# Substitutions in a nanobody against a Dyadobacter DUF2251 protein

The target is a DUF2251 domain-containing protein from Dyadobacter, possibly just one domain of it. Its site consists of strands bearing aromatic and aliphatic side chains, bordered by loops with charged residues.

Target sequence: MKLDITHNYKIGHDTFIHSFSPTQNFGVAFEDDMTTGVFYAINKSEQPEVLDGLHIYNVADIIEKTLPTELQIGWSDDGWSAFLIINKHYHAIFDFGLRAGYCRNGIPENTGEWTLVNERQLTEEVMAKYLAPDEQRS

Starting nanobody: QVQLAESGGGLVQPGGSLRLSCSASGGFDSIKMMGWYRQAPGKQRELVASIVRTDPSNTNYADSVKGRFTISRDNVEKRVYLEMNNLKPEDTAVYYCNAYSSRTFYWGQGTQVTVSS

The two are predicted to dock like this:
């Protein structure tokens, strides 16, 4: 995995962070709209569009909002998978090859035309499929 | 509704420079990301550059333009710019401004750039 973005922000503040695959015409975006943190998969080819979205948090549920939160976005070496990391913990994965999205709470259920894999929860078993042995430090 | 208008296209010699401008109206504060796509004759439209509105260091460029083109934004004037230097004939295309807002991408009408002797 190669990290592309490291960004400090405060939860509940209007935030938009974008990362482009190093090798493929895909992107991801993280957005905190002051109510919800959401991670989006984006097609960046000739007709860009949002492909899928993963719920990361509700701002109202977060206890500590005054300290900076570290957000990182990384990509697999082949550029087909994107990783959302918040405060050193994996929160979400988009796999553009399998057309899958996983997040900790497993929501929303797959209702999009693009996403093929119905499993949404980022479990340790799912996480292990994407990490090399020396990257498995969650 | 976001509305985008491009300007600054034209005819230029190889090795020359142009600056494209895109103005946004109807919701600039809701725009999260802006960028430029281009379409050469007989080719598919391709991403040239993008910039996050609130983080100007968060930029992305096509490999073919890195080191020659620079995207920037002016939030006060509600514009995004594309500085194009060392232009080549293969840069000839219609250049489209693009904006992302509320999970939707919006497009301008396009401006022609022609690089020819």
């Amino acid at each position: 995995m190669k990290l592309d973005i490291t960004h400090n922000y405060k939860i509940g503040h209007d935030t938009f962070i974008h990362s482009f695959s190093p090798t493929q015409n895909f992107g991801v975006a993280f957005e905190d709209d002051m109510t919800t943190g959401v991670f989006y998969a984006i097609n960046k080819s000739e007709q860009p569009e949002v492909l899928d979205g993963l719920h990361i948090y509700n701002v109202a549920d977060i206890i500590e909002k005054t300290l900076p939160t570290e957000l990182q976005i990384g990509w697999s070496d082949d550029g087909w998978s994107a990783f959302l990391i918040i405060n050193k913990h994996y929160h979400a994965i988009f796999d553009f090859g399998l057309r899958a999205g996983y997040c900790r709470n497993g929501i929303p259920e797959n209702t999009g035309e693009w996403t093929l894999v119905n499993e949404r929860q980022l479990t340790e078993e799912v996480m292990a499929k994407y990490l090399a042995p020396d990257e498995q430090r969650s | 509704q976001v509305q985008l208008a491009e300007s600054g296209g034209g005819l230029v010699q190889p090795g020359g420079s142009l600056r494209l401008s895109c103005s946004a109206s109807g919701g600039f504060d809701s725009i999260k990301m802006m960028g430029w796509y281009r379409q050469a004759p007989g080719k598919q439209r391709e991403l040239v550059a993008s910039i996050v509105r609130t983080d100007p260091s968060n930029t992305n460029y096509a490999d073919s333009v890195k080191g020659r083109f620079t995207i920037s934004r002016d939030n006060v004037e509600k514009r995004v710019y594309l500085e194009m230097n060392n232009l080549k004939p293969e840069d000839t295309a219609v250049y489209y401004c693009n904006a992302y807002s509320s999970r939707t991408f919006y497009w301008g009408q396009g401006t022609q750039v022609t690089v020819s002797s």

Numbering runs sequentially along each chain, without an antibody scheme. All structures and outcomes here come from computation, and no affinity has been measured.

At the start, the binder's CDR1 and CDR2 loops meet the target around F16 and H18, CDR3 reaches from F16 to V50, and the framework touches F20, K44, E46 and P48. Each step modifies the best design so far and is compared with it.

## Step 1: S to G at position 50, Y to G at 100, F to L at 105

Binder S50 grazes target K44, Y100 rests on F16 and V50, and F105 lies against I42, P48 and E49. What happens when all three shrink?

Prediction: Predicted affinity falls sharply, and no reliable binding pose emerges. Losing both CDR3 rings probably removes much of the hydrophobic contact, though the substitutions cannot be judged separately.

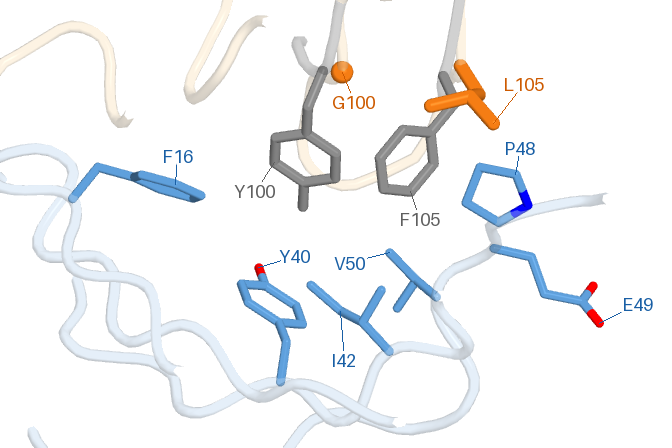
F to L at 105 and Y to G at 100, overlaid on the earlier pose near target F16, I42, P48 and V50, with old side chains gray, new ones orange and target residues blue. Each close-up shows one of several predicted models, with close polar atoms joined by dashes; the text goes by what most predictions agree on, which may be fewer bonds.

## Step 2: K to R at position 32, Y to W at 100

Binder K32 forms salt bridges with target D14 and E31 and touches F16, while Y100 meets F16 and V50. What do larger relatives do?

Prediction: Predicted affinity holds about level, so the starting design stays. R32 keeps the salt bridges and also rests against E31. W100 adds target A29, Y40 and I42, but the wider contact brings no net gain.

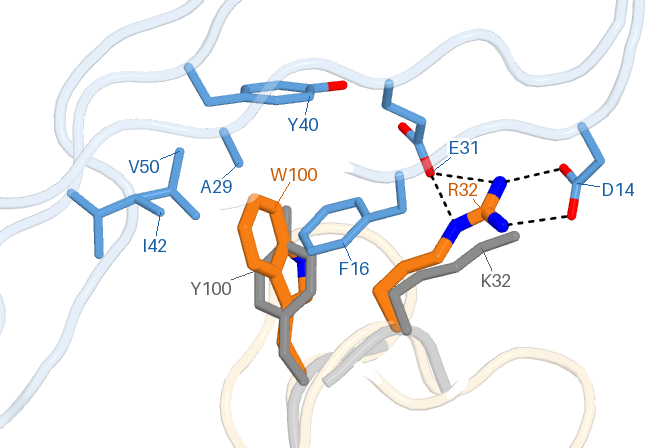
K to R at 32 and Y to W at 100, with target D14, F16, E31, Y40 and V50.

## Step 3: Y to A at position 100, R to L at 103

Binder Y100 touches target F16 and V50, and R103 lies along Y40 and V50. How do shorter, nonpolar side chains fare?

Prediction: There is a large fall in predicted affinity, with the binder's placement left uncertain. Alanine probably cannot span the gap that tyrosine fills, and leucine lacks arginine's reach.

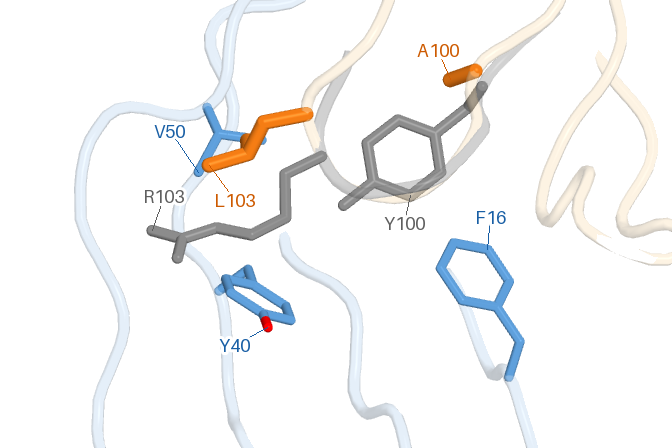
R to L at 103 and Y to A at 100, overlaid on the earlier pose near target F16, Y40 and V50.

## Step 4: N to K at position 58

Binder N58, in CDR2, hydrogen-bonds to the backbone of target H18. What does lysine do here?

Prediction: Predicted affinity falls steeply, and no dependable complex forms. Asparagine's short amide can both donate and accept hydrogen bonds, which likely suits this strand better than a long, charged side chain.

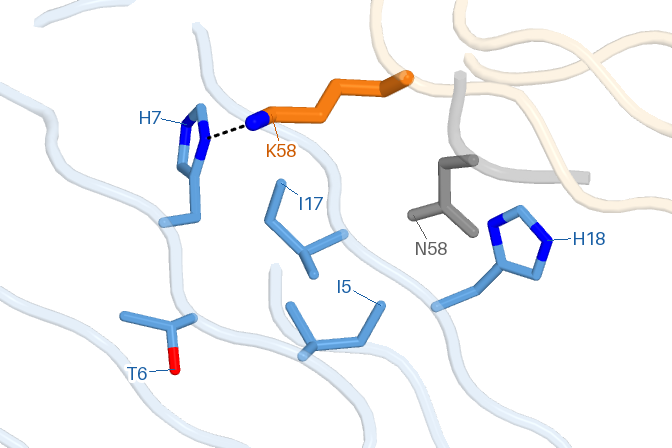
N to K at 58, with target I5, H7, I17 and H18.

## Step 5: S to R at position 50, R to K at 103, F to H at 105

Binder S50 brushes target K44, R103 meets Y40 and V50, and F105 covers I42, P48 and E49. What follows from this trio?

Prediction: Predicted affinity falls a long way, without a trustworthy pose. Arginine may crowd or repel target K44, and histidine may be too polar beside P48.

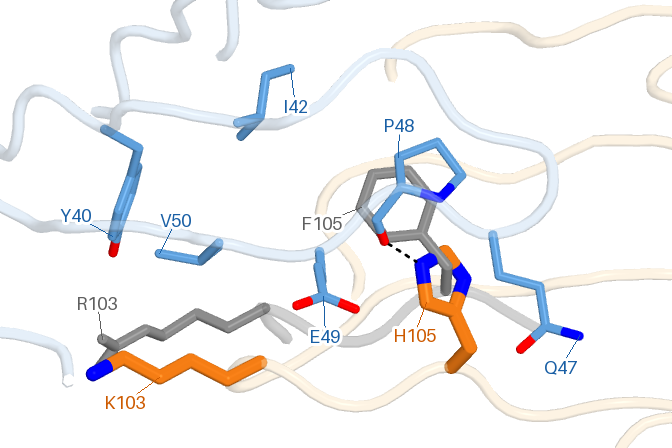
F to H at 105 and R to K at 103, with target Y40, I42, P48 and V50.

## Step 6: F to Y at position 105

Binder F105 sits against target I42, P48 and E49. What difference does a hydroxyl make?

Prediction: A large one: predicted affinity falls, and the pose becomes unreliable. The ring may sit too snugly to accommodate a polar group that needs room and a hydrogen-bond partner.

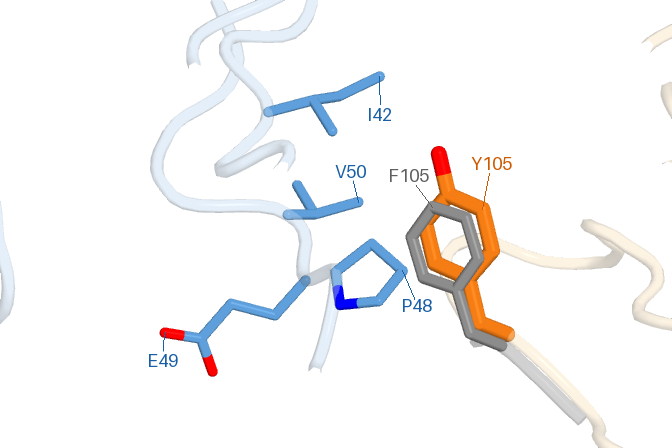
F to Y at 105, with target I42, P48, E49 and V50.

## Step 7: K to R at position 32

Binder K32 pairs with target D14 and E31 beside F16. What does arginine do alone?

Prediction: Predicted affinity rises, making this the best design so far. R32 retains those contacts and lies against E31, while binder R45 gains a hydrogen bond to target E46's backbone. Arginine's broad, flat charged group probably fits the acidic pair better. In hindsight, W100 may have offset this gain in step 2.

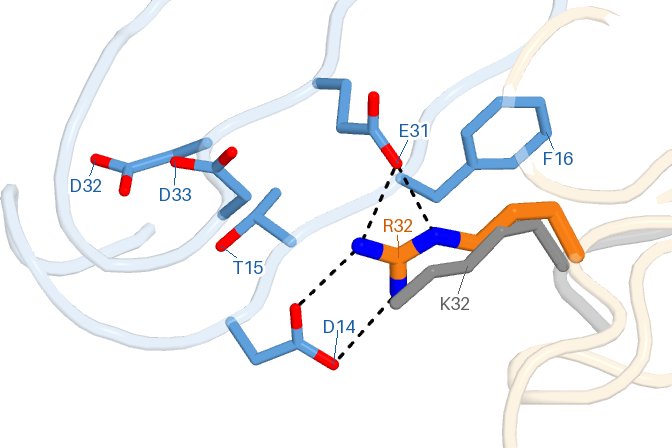
K to R at 32, with target D14, F16 and E31.

## Step 8: M to L at position 33, V to Y at 52

Binder M33 touches target F16 and H18, and V52 also meets F16. How does this pair of substitutions fare?

Prediction: Predicted affinity falls heavily, and the model finds no convincing arrangement. Tyrosine may overfill the space beside F16, or branched leucine may fit less well than flexible methionine.

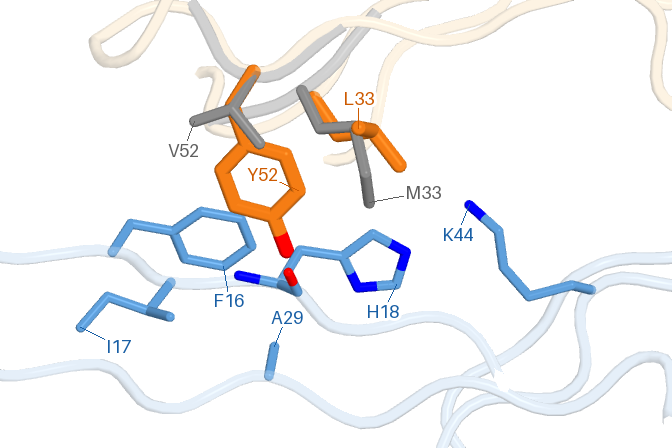
V to Y at 52 and M to L at 33, overlaid on the earlier pose near target F16, I17 and H18.

## Step 9: R to L at position 32, S to K at 50, V to L at 52

Binder R32 bridges target D14 and E31, S50 skims K44, and V52 touches F16. What comes of changing all three?

Prediction: The fall in predicted affinity is large, and no credible pose remains. Leucine cannot form salt bridges, and added bulk at 50 and 52 may compound that loss.

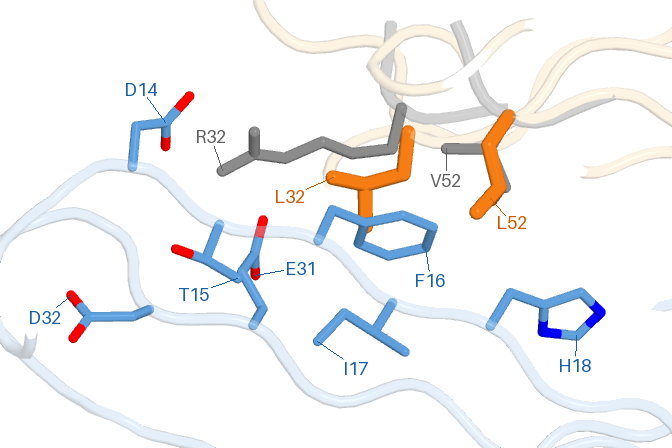
R to L at 32 and V to L at 52, overlaid on the earlier pose near target D14, F16 and E31.

## Step 10: V to G at position 52, R to K at 103

Binder V52 rests on target F16, and R103 on Y40. What happens with smaller residues?

Prediction: Predicted affinity rises, and both substitutions carry forward. G52 only grazes target H18, and K103 keeps Y40. Elsewhere, binder S50 gains a hydrogen bond to H18, T54 meets T15, and the R45 backbone bonds to E46. Glycine may let CDR2 settle closer, although its effect is not isolated.

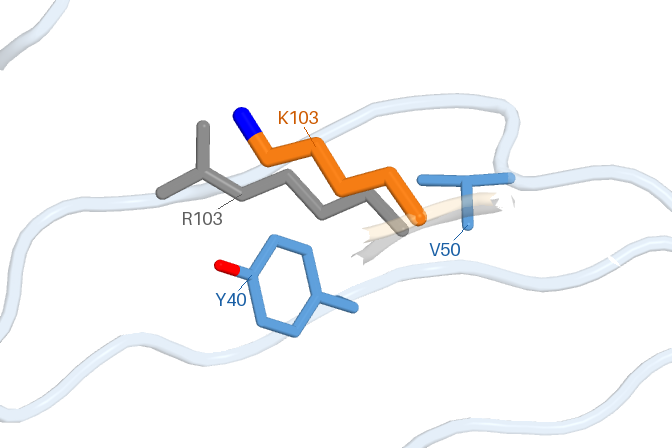
R to K at 103, with target Y40 and V50.

## Step 11: Y to H at position 100, K to A at 103, F to Y at 105

Binder Y100 meets target F16 and V50, K103 touches Y40, and F105 lies on P48 and E49. How does this CDR3 perform?

Prediction: Predicted affinity falls markedly, leaving the docking unresolved. Y105 was damaging alone and could be enough to explain this, so little is learned about the other two.

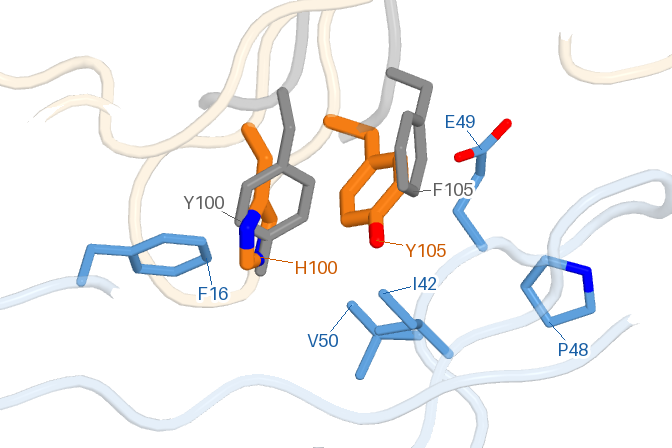
F to Y at 105 and Y to H at 100, with target F16, I42, P48 and V50.

## Step 12: P to D at position 56, K to R at 103

Binder P56 has no lasting target contact, and K103 touches target Y40. What do aspartate and arginine bring?

Prediction: Predicted affinity is essentially unchanged, and neither is kept. D56 also finds no steady partner. R103 adds target V50, but binder R45 loses its backbone bond to E46. Either long, basic residue seems acceptable at 103.

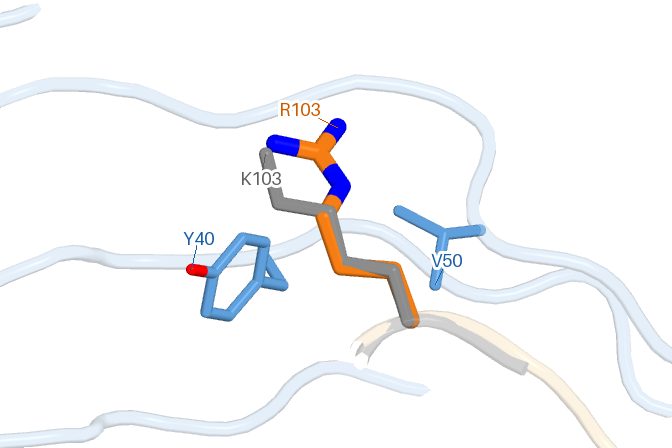
K to R at 103, with target Y40 and V50.

## Step 13: S to R at position 50, N to T at 58, F to Y at 105

Binder S50 and N58 both hydrogen-bond to target H18, N58 also touches I17, and F105 covers P48 and E49. What results from replacing them?

Prediction: Predicted affinity falls far, with no well-defined complex. Besides the unfavorable Y105, the CDR2 substitutions probably disturb the bonds around H18.

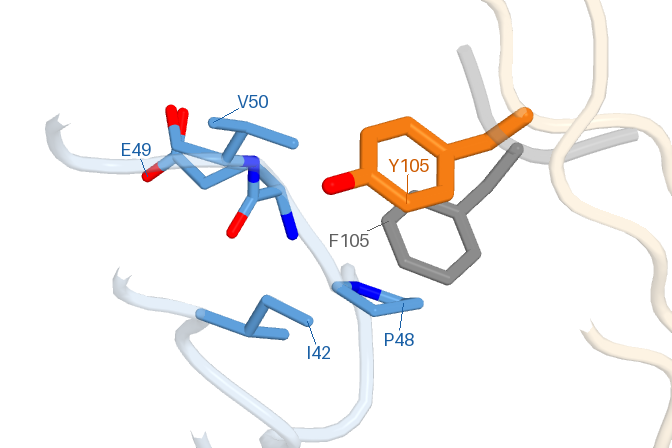
F to Y at 105, overlaid on the earlier pose near target I42, P48, E49 and V50.

## Step 14: R to S at position 53, Y to M at 100, K to R at 103

Binder R53 makes no steady contact, Y100 touches target F16 and V50, and K103 meets Y40. What does this combination do?

Prediction: Predicted affinity rises, and all three enter the best design so far. S53 brushes target F16, M100 keeps F16 and V50, and R103 adds V50. Flexible methionine may fit this hydrophobic patch well, but the credit cannot be assigned to any one substitution.

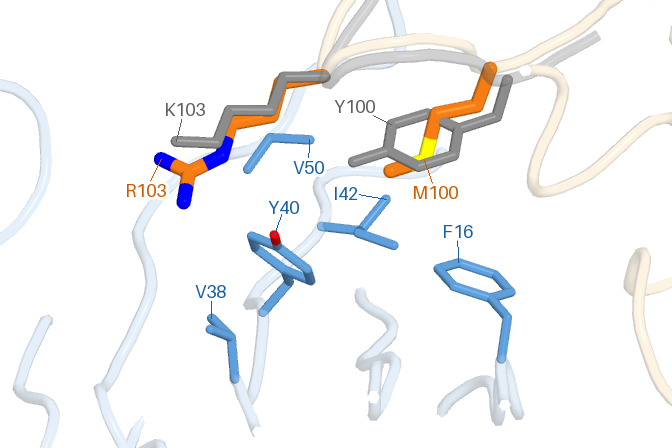
K to R at 103 and Y to M at 100, with target F16, Y40 and V50.

## Step 15: I to H at position 51, N to S at 58, R to K at 103

Binder I51 grazes target H18, N58 bonds to H18 and rests against it and I17, and R103 meets Y40 and V50. How do the replacements compare?

Prediction: Predicted affinity falls substantially. H51 and K103 keep their predecessors' contacts, and S58 keeps the hydrogen bonds but loses the close fit against I17 and H18. Binder T54 leaves target D14, while S50 gains F20 and D55 gains I17. Hydrogen bonding alone may be insufficient at 58, though H51 could also unsettle CDR2.

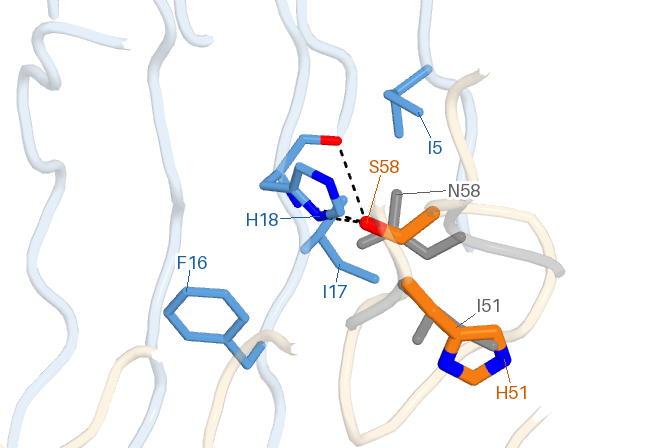
N to S at 58 and I to H at 51, with target F16, I17 and H18.

## Step 16: S to D at position 50, N to L at 58, F to G at 105

Binder S50 and N58 bond to target H18, and F105 lies on P48 and E49. What is the effect of these substitutions?

Prediction: Predicted affinity falls greatly. D50 keeps its bond and adds a salt bridge to target K44. However, L58 trades H18 for contact with I5 and I17, G105 holds nothing steadily, and binder R103 loses Y40. The losses probably outweigh the salt bridge and other scattered gains.

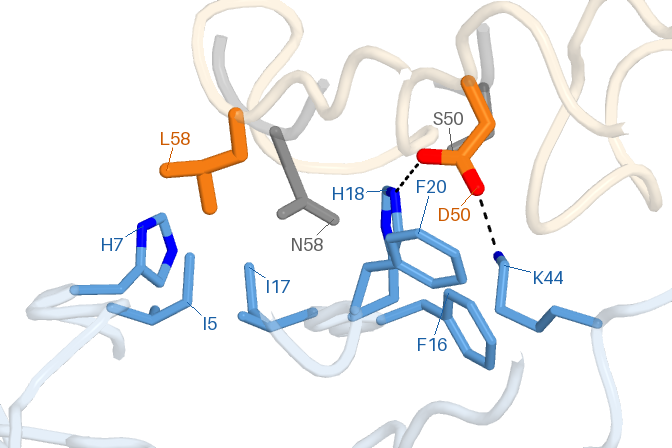
N to L at 58 and S to D at 50, with target I5, I17, H18 and K44.

## Step 17: D to W at position 55, F to L at 105

Binder D55 touches and hydrogen-bonds to target H7, while F105 meets P48 and E49. How do tryptophan and leucine fare?

Prediction: Again predicted affinity falls sharply. W55 finds no lasting contact, although binder P56 now touches H7, and L105 still reaches P48 and E49. The lost hydrogen bond or leucine's smaller surface could be responsible.

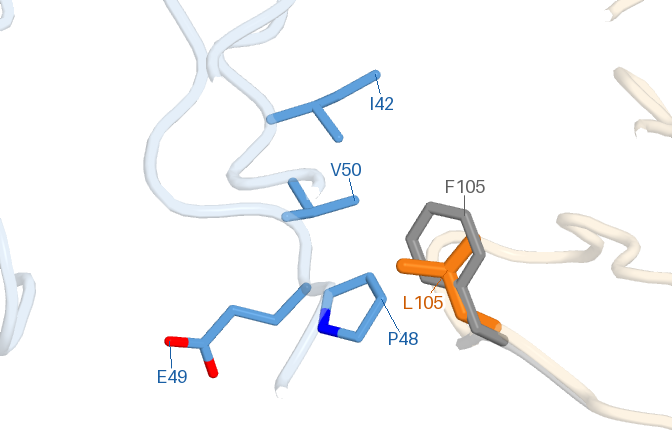
F to L at 105, with target I42, P48, E49 and V50.

## Step 18: G to Y at position 52, F to H at 105

Binder G52 lightly touches target H18, and F105 rests on P48 and E49. What happens with these two rings?

Prediction: Predicted affinity falls steeply, and the binder's position is uncertain. Tyrosine probably crowds CDR2, and histidine again puts polarity where phenylalanine seems preferred.

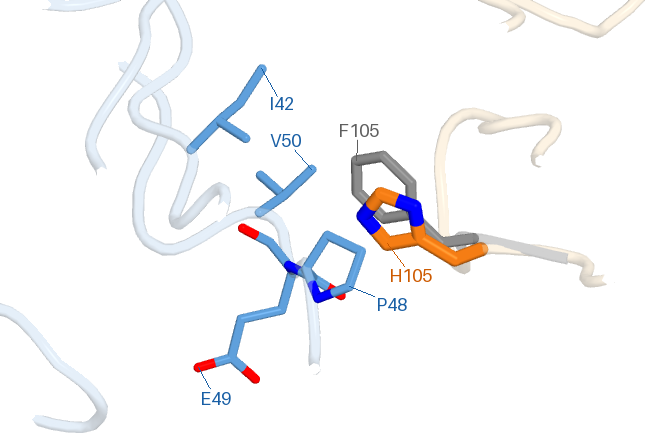
F to H at 105, overlaid on the earlier pose near target I42, P48, E49 and V50.

## What this target wants

The best design overall comes from step 14, with a confidently modelled interface and predicted affinity far above the start. It carries K to R at position 32, V to G at 52, R to S at 53 and Y to M at 100.

Final nanobody: QVQLAESGGGLVQPGGSLRLSCSASGGFDSIRMMGWYRQAPGKQRELVASIGSTDPSNTNYADSVKGRFTISRDNVEKRVYLEMNNLKPEDTAVYYCNAMSSRTFYWGQGTQVTVSS

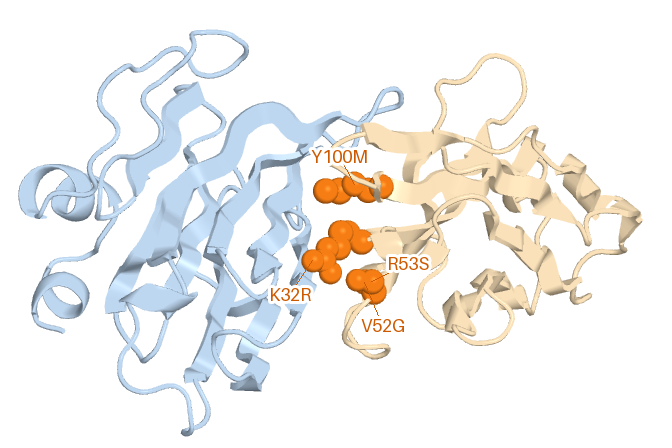
The whole final complex, target pale blue and binder pale orange, with side chains that differ from the start as orange spheres.

Single substitutions give the firmest evidence. The predictions favor arginine at binder position 32 for target D14 and E31, asparagine at 58 for I17 and H18, and phenylalanine at 105 for P48 and E49.

Combined substitutions suggest small residues at binder positions 50 and 52, with S50 and D55 hydrogen-bonding to target H18 and H7. They also point to a sizeable hydrophobic side chain such as methionine at 100, against F16 and V50, and arginine or lysine at 103, along Y40. Binder framework residues Y37, Q44, R45, L47, N60 and W107 complete the interface but remain untested.

The predictions argue against lysine at 58 and tyrosine at 105 and, less directly, against any other replacement tried at those positions, bulk at 50 or 52, a tiny side chain at 100, or losing the charge at 32.